# Nanobody mutations against a Katanobacteria PIN domain protein

Target, a PIN domain-containing protein from Katanobacteria: MDIFIDASAFIALWNADDTNHKAAITKSQTLVQENAQVFTSNIVVCEVLTVLSLRISKQKALEFGETVFDNGLNVVLIDEDLQHDSWEIFRKIAGKNVSFFDCTAFALMQSVDVKKVFSFDQDFKKQGFYLV

Starting nanobody, numbered sequentially: QVQLVESGGGLVQAGDSLRLSCAASGRRVFFYYIGWFRQAPGKERERVASIEILSGYIDYADSVKGRFTISRDNAKRTLYLQMNTLKPEDTAVYYCAARAQTGETYWGQGTQVTVSS

A model of the two together, with the target as the first chain:
């Protein structure tokens, strides 16, 4: 597991009207060319399904879900231990704009010693992760 | 390990439609890219249609846009190519291909499509 994919990246990839759509496609193509080992979390998948369903359509959300669930993408479960770690991070971060969802990603990436993230959310960089 | 098998080729008349299928079997592997390629006699293999899995982005060769549609049924592990308004120049062996995250590309053995005028 080398690169974590955040919800902002999936939303940018799957929403053609997203400001970052073109950049997301280019970065995705680079990951493919480098044979990058990508993964995400069940929390990211839940967020993306909800956002795509509400922002675009139920059909777009179903297309994303089938791609993720049926094609063997590595989706790591945020279990009880990771949820506890996420809560500890959330309590310590002072900014009101860092979501609990972001904290689950920080906890997961720290737990597996992954420093690289495919994301358009600058909070990852502020937490010391490398935006690919 | 991973096997791809095409089916649905045959001899048809210009203007006809044909649907190709590509069934995957063996170990379930995350593919970055899946698609259809074709090779006419004496020509190089060319991309016909492809899906990038992370984005869902579909790309078609200019020569088939509006006539061919790529799709898939993930439950059946099957990729499809619907070919409408076939022309003699579509005559080729059609291959499906999938590129794994490991960098390895899997190819089917191909299915012949022949379009007579």
């Amino acid at each position: 597991m080398d690169i974590f994919i955040d919800a902002s990246a999936f939303i940018a990839l799957w929403n053609a009207d997203d400001t970052n759509h073109k950049a997301a496609i280019t970065k995705s193509q680079t990951l493919v060319q480098e044979n990058a080992q990508v993964f995400t979390s069940n929390i990211v998948v839940c967020e993306v399904l909800t956002v795509l369903s509400l922002r675009i359509s139920k059909q777009k959300a179903l297309e994303f879900g089938e791609t993720v669930f049926d094609n063997g993408l590595n989706v790591v479960l945020i279990d009880e231990d990771l949820q506890h770690d996420s809560w500890e991070i959330f309590r310590k971060i002072a900014g009101k704009n860092v979501s609990f969802f972001d904290c689950t990603a920080f906890a997961l990436m720290q737990s597996v010693d992954v420093k690289k993230v495919f994301s358009f959310d600058q909070d990852f960089k502020k937490q010391g992760f490398y935006l690919v | 390990q991973v096997q791809l098998v095409e089916s649905g080729g045959g001899l048809v008349q210009a203007g006809d439609s044909l649907r190709l299928s590509c069934a995957a079997s063996g170990r379930r592997v995350f593919f970055y890219y899946i698609g259809w390629f074709r090779q006419a006699p004496g020509k190089e293999r060319e991309r016909v249609a492809s899906i990038e899995i992370l984005s869902g982005y579909i790309d078609y060769a200019d020569s088939v846009k509006g006539r061919f549609t790529i799709s898939r049924d993930n439950a059946k592990r099957t990729l499809y190519l619907q070919m409408n308004t076939l022309k003699p120049e579509d005559t080729a062996v059609y291959y499906c291909a999938a590129r794994a995250q490991t960098g390895e590309t899997y190819w089917g053995q191909g299915t012949q499509v022949t379009v007579s005028s």

All structures and changes in binding described here are predicted, not measured.

## Contacts across the CDR loops

Problem: Binder Leu54 packs against target Ile5, and binder Gln101 hydrogen-bonds with target Gln37 and Val38. What do phenylalanine in place of Leu54 and leucine in place of Gln101 do?

Solution: The pair ranks far worse, with no reliable pose. Leucine's side chain cannot hydrogen-bond, which may matter at 101.

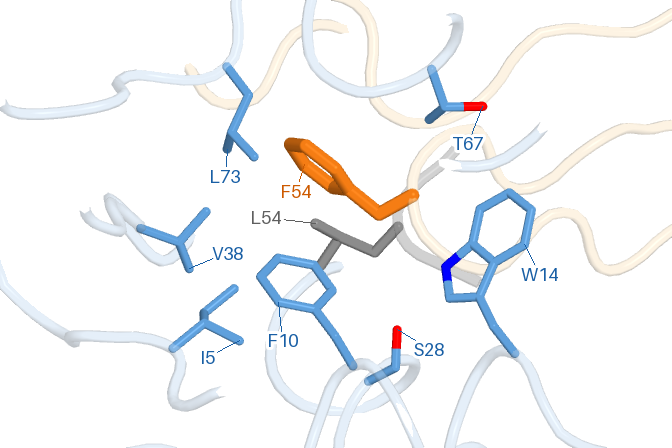
Phenylalanine in place of Leu54, overlaid on the earlier pose near target Ile5 and Trp14 (old side chain gray, new orange, target blue). Here and below, any dashes link polar atoms that lie close in one sampled model; only those that persist from model to model count as bonds in the text.

Problem: Binder Gly56 grazes target Trp14, and Gly103 grazes target Asn35. How do glutamate in place of Gly56 and histidine in place of Gly103 fare?

Solution: They underperform in silico. His103 hydrogen-bonds to Asn35, while Glu56 packs on Trp14 and forms a salt bridge with target Lys60. Repulsion from nearby target Glu63 may offset these gains.

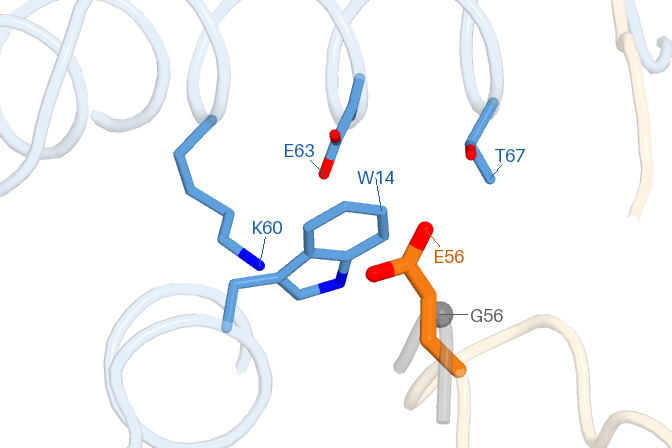
Glutamate in place of Gly56, with target Trp14, Lys60 and Glu63.

Problem: Binder Tyr32 contacts target Val32, Asn35, Ala36 and Val38, and Arg99 hydrogen-bonds to that Val32's backbone. What about threonine in place of Tyr32 and leucine in place of Arg99?

Solution: The predicted effect is negative. Thr32 keeps only Val32, and Leu99 hardly reaches the target. Losing the hydrogen-bond donor at 99 is one possible cause.

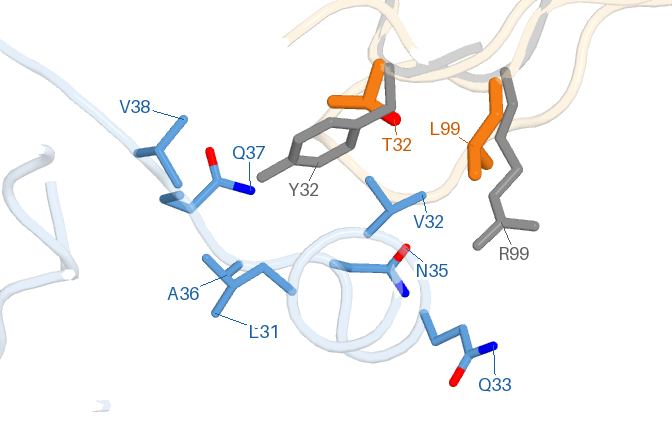
Threonine in place of Tyr32 and leucine in place of Arg99, near target Val32 and Asn35.

Problem: Binder Ile53 packs against target Asn71. What follows from valine in place of Ile53, plus phenylalanine in place of Gly103, beside target Asn35?

Solution: The variant ranks worse. Phe103 packs on Asn35, but the shorter Val53 misses Asn71 and binder Ser55 leaves target Leu13, suggesting a looser CDR2.

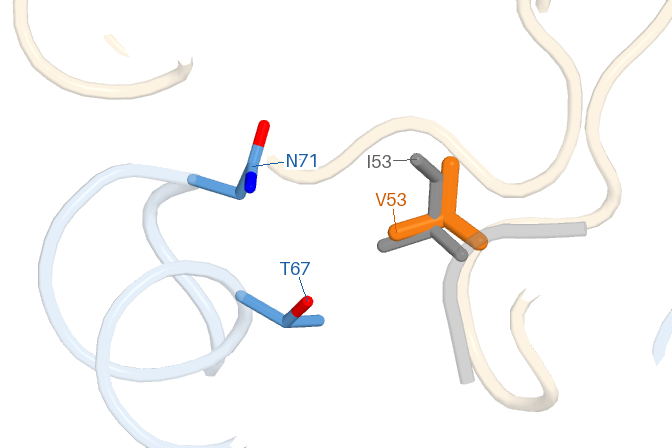
Valine in place of Ile53, with target Thr67 and Asn71.

Problem: Binder Tyr57 has no consistent target contact, while Arg99 bonds to target Val32. What happens with leucine in place of Tyr57 and lysine in place of Arg99?

Solution: These mutations are predicted to stabilize the complex, giving a new lead. Leu57 brushes target Ile25. Lys99 keeps the hydrogen bond and also packs on Val32, so its flexible, amine-tipped chain may suit that spot.

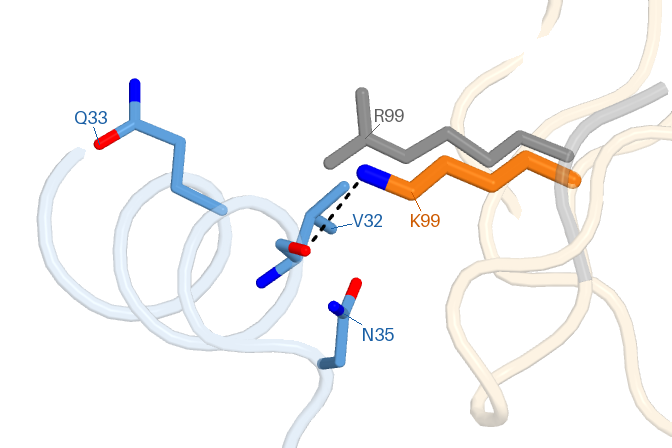
Lysine in place of Arg99, with target Val32 and Asn35.

## Around target Val32 and Trp14

Problem: In the current lead, binder Tyr32 packs on target Leu31, Val32, Ala36 and Val38, and Gly56 skims target Trp14. How does lysine in place of both Tyr32 and Gly56 fare?

Solution: It ranks far worse and yields no dependable pose. Charge may be unwelcome on Tyr32's nonpolar patch.

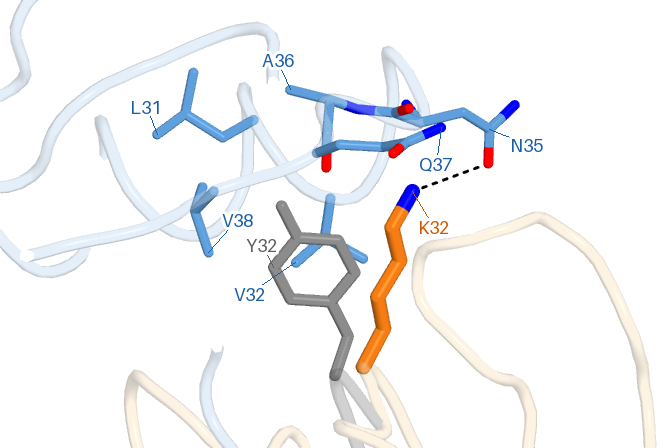
Lysine in place of Tyr32, near target Leu31, Val32 and Val38.

Problem: Binder Tyr32 and Gln101 both contact target Val38. What of tryptophan in place of Tyr32 and leucine in place of Gln101?

Solution: The predicted effect is strongly negative, and the pose is uncertain. A larger ring may crowd the patch, though Leu101 is again a suspect.

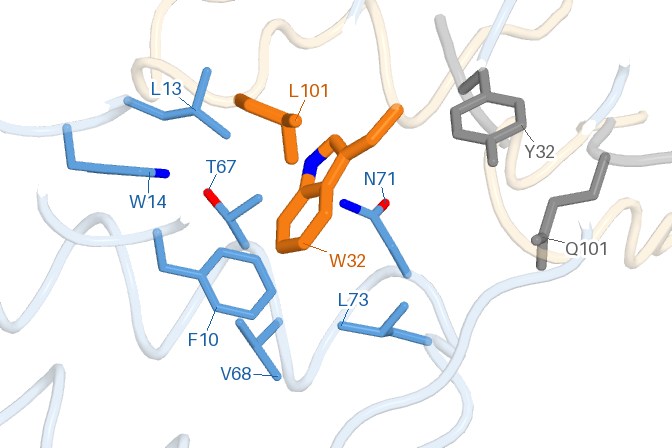
Tryptophan in place of Tyr32 and leucine in place of Gln101, with target Trp14, Thr67 and Leu73.

Problem: Binder Glu52 lightly touches target Ser28 and Val32, while Thr102 and Gly103 skim target Asn35. What do tyrosine in place of Glu52, leucine in place of Thr102 and arginine in place of Gly103 do?

Solution: The trio underperforms badly in silico. All add bulk, but without a credible pose the cause stays open.

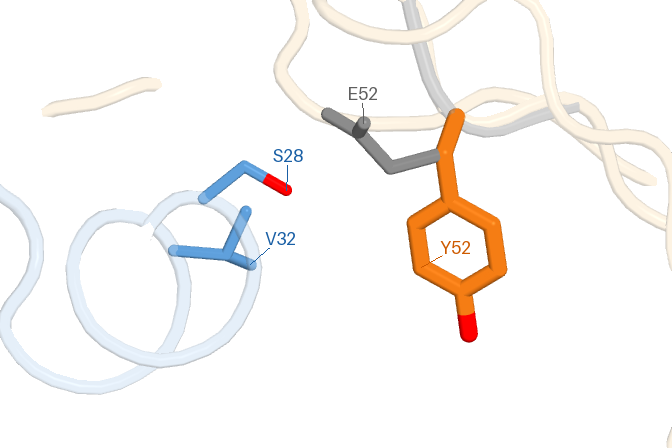
Tyrosine in place of Glu52, with target Ser28 and Val32.

Problem: Binder Ser55 packs on target Leu13, with Glu52 and Thr102 still at the margins. What about leucine in place of Glu52, alanine in place of Ser55 and serine in place of Thr102?

Solution: This trial is predicted to strengthen binding and becomes the current lead. Contacts change little: Ala55 keeps Leu13, Leu52 also grazes target Gln29, and binder Ile53 leaves target Asn71. Shedding polar groups beside target Leu13 and Val32 may help.

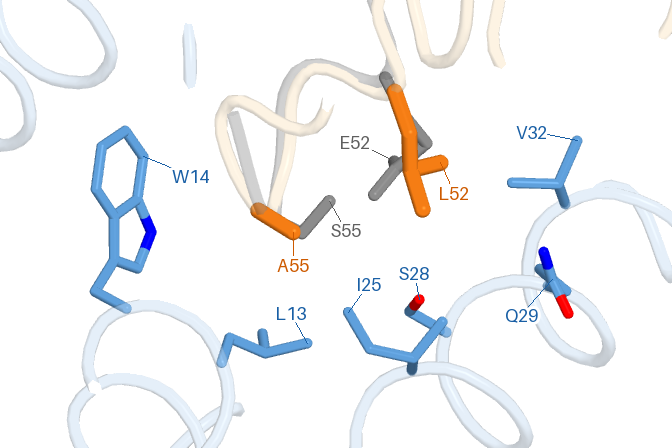
Alanine in place of Ser55 and leucine in place of Glu52, near target Leu13, Ser28 and Val32.

## CDR2 and its neighbors

Problem: Binder Ile53 now just brushes target Trp14 and Thr67, and Ala55 rests on target Leu13. How do alanine in place of Ile53 and tyrosine in place of Ala55 fare?

Solution: They are predicted to destabilize the complex greatly. Tyr55 additionally reaches target Ser28, but binder Leu54 loses target Ile5, and binder Arg72 its hydrogen bond to target Thr67. The ring may push the loop outward.

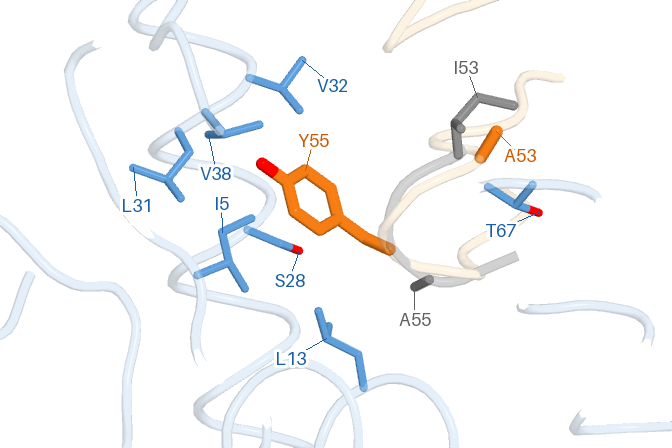
Tyrosine in place of Ala55 and alanine in place of Ile53, near target Ile5, Leu13 and Ser28.

Problem: Binder Gln101 bonds to target Gln37 and Val38, while Leu52 and Ser102 make only glancing contacts. What follows from asparagine in place of Leu52, methionine in place of Gln101 and tyrosine in place of Ser102?

Solution: No convincing pose emerges, and the variant ranks far worse. Methionine lacks glutamine's amide, a plausible but unisolated cause.

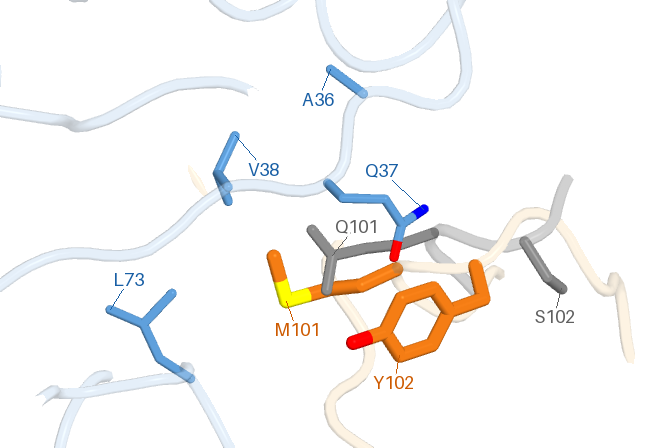
Methionine in place of Gln101 and tyrosine in place of Ser102, overlaid on the earlier pose near target Gln37 and Val38.

Problem: Binder Phe31 grazes target Asn71, while Leu54 and Ala55 sit on target Ile5 and Leu13, respectively. What of glycine in place of Phe31, tyrosine in place of Leu54 and aspartate in place of Ala55?

Solution: The predicted effect is sharply negative, with no trustworthy pose. Burying a hydroxyl and a charge against nonpolar residues is probably costly.

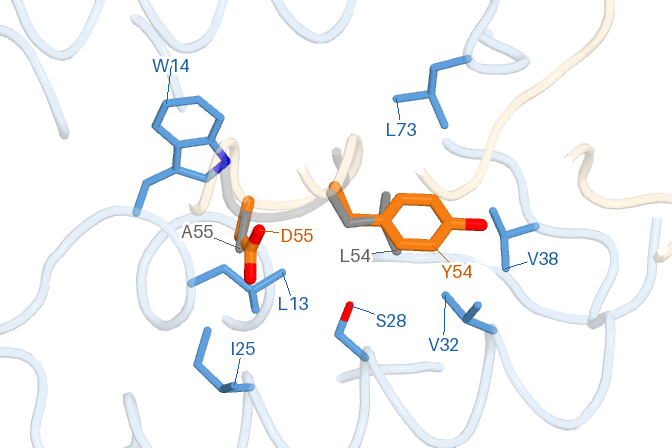
Tyrosine in place of Leu54 and aspartate in place of Ala55, near target Leu13 and Trp14.

## CDR1 and the surface around target Leu73

Problem: Binder Tyr32 still covers the target's Val32 patch and hydrogen-bonds to Ala36, while binder Tyr33 has no lasting contact. What do serine in place of Tyr32 and alanine in place of Tyr33 do?

Solution: They outperform the current lead in silico and are carried forward. Ser32 retains only Val32, and binder Arg72 loses its bond to target Asn71. However, binder Leu54 gains target Phe10 and Leu13, and binder Phe30 trades target Gly72 for target Asn74. Removing both rings may let the loops settle deeper.

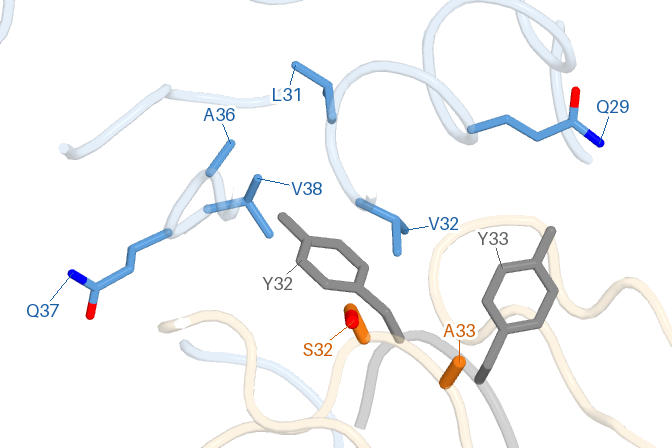
Serine in place of Tyr32 and alanine in place of Tyr33, near target Val32 and Ala36.

Problem: Binder Ile53 skims target Trp14, Thr67, Gly72 and Leu73, and Ala55 meets target Leu13. How does leucine in place of both Ile53 and Ala55 fare?

Solution: It ranks far worse, without a reliable pose. Position 55 may again be short of room.

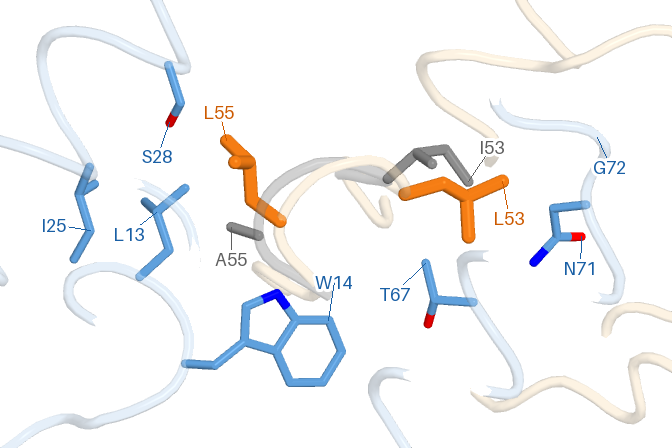
Leucine in place of Ala55 and Ile53, near target Leu13, Trp14 and Thr67.

Problem: Binder Phe30 packs on target Asn71, Leu73 and Asn74, Leu54 fills the target's Ile5 pocket, and Ser102 grazes target Gln37. What about tyrosine in place of Phe30, alanine in place of Leu54 and arginine in place of Ser102?

Solution: They are predicted to weaken binding severely, leaving the pose unresolved. Alanine would probably leave the pocket largely empty.

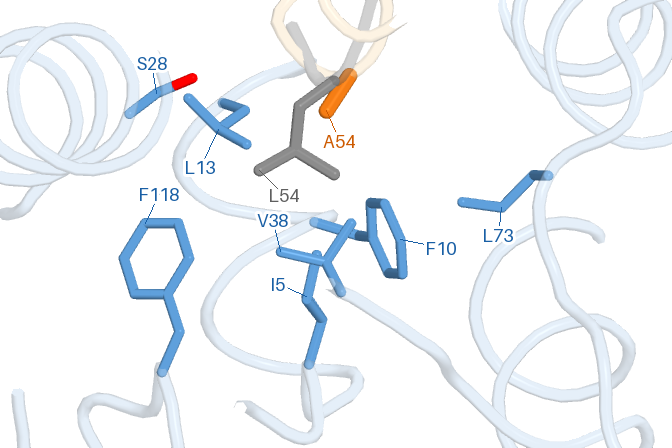
Alanine in place of Leu54, with target Ile5, Phe10 and Phe118.

Problem: Binder Leu52 brushes target Gln29 and Val32, and Leu54 contacts target Ile5, Phe10, Leu13, Leu73 and Phe118. What happens with tryptophan in place of both Leu52 and Leu54?

Solution: The variant ranks worse. Trp52 packs on Gln29 and Val32, while Trp54 spreads to target Leu31 and Val38 but loses Phe10. Framework contacts with target Thr67 and Phe69 also disappear, suggesting that the rings shift the nanobody.

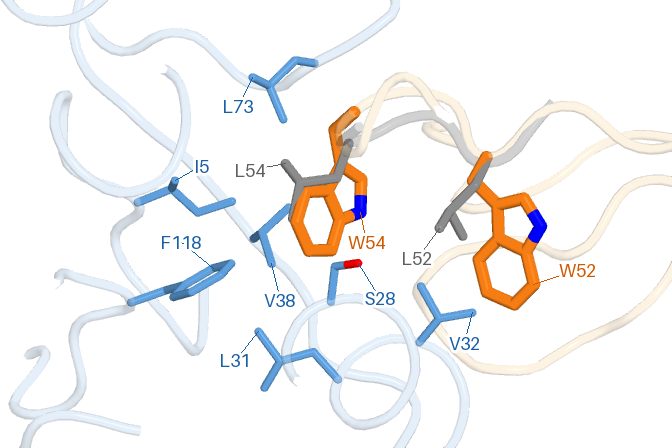
Tryptophan in place of Leu54 and Leu52, near target Ile5, Val32 and Phe118.

## What this target wants

The best design ranks far better than the start and has a confidently predicted interface. It carries Ser32, Ala33, Leu52, Ala55, Leu57, Lys99 and Ser102.

Final sequence: QVQLVESGGGLVQAGDSLRLSCAASGRRVFFSAIGWFRQAPGKERERVASILILAGLIDYADSVKGRFTISRDNAKRTLYLQMNTLKPEDTAVYYCAAKAQSGETYWGQGTQVTVSS

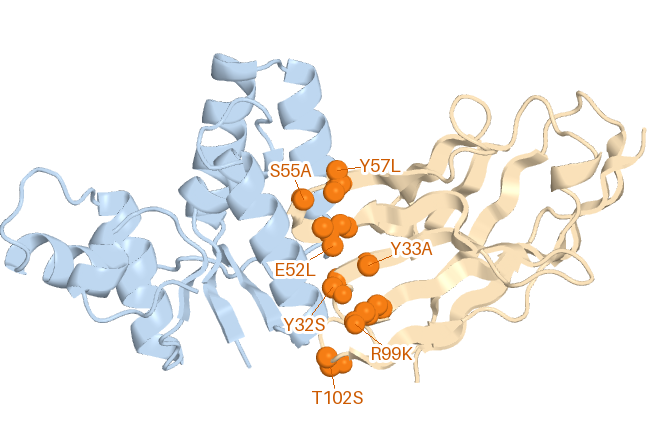
The final complex, with target pale blue, binder pale orange and mutated side chains as orange spheres.

The predictions favor leucine at binder position 54, filling the hydrophobic pocket of target Ile5, Phe10, Leu13, Leu73 and Phe118 while its backbone bonds to Trp14. Around it, they favor alanine at 55 against target Leu13, small residues at 32 and 33 together, and lysine at 99 against target Val32. Binder Phe30 supplies a ring against target Leu73, Gln101 hydrogen-bonds to target Val38, and framework Asn74 bonds to the backbone of target Glu66, Thr67 and Phe69.

The predictions disfavor rings or alanine at 54, bulk or charge at 55, nonpolar replacements at 101, and substitutions for Ile53, Gly56 or Gly103. Because mutations always come in groups, each preference is an inference. Added contacts alone do not ensure a better prediction: here, fit seems to matter more than size.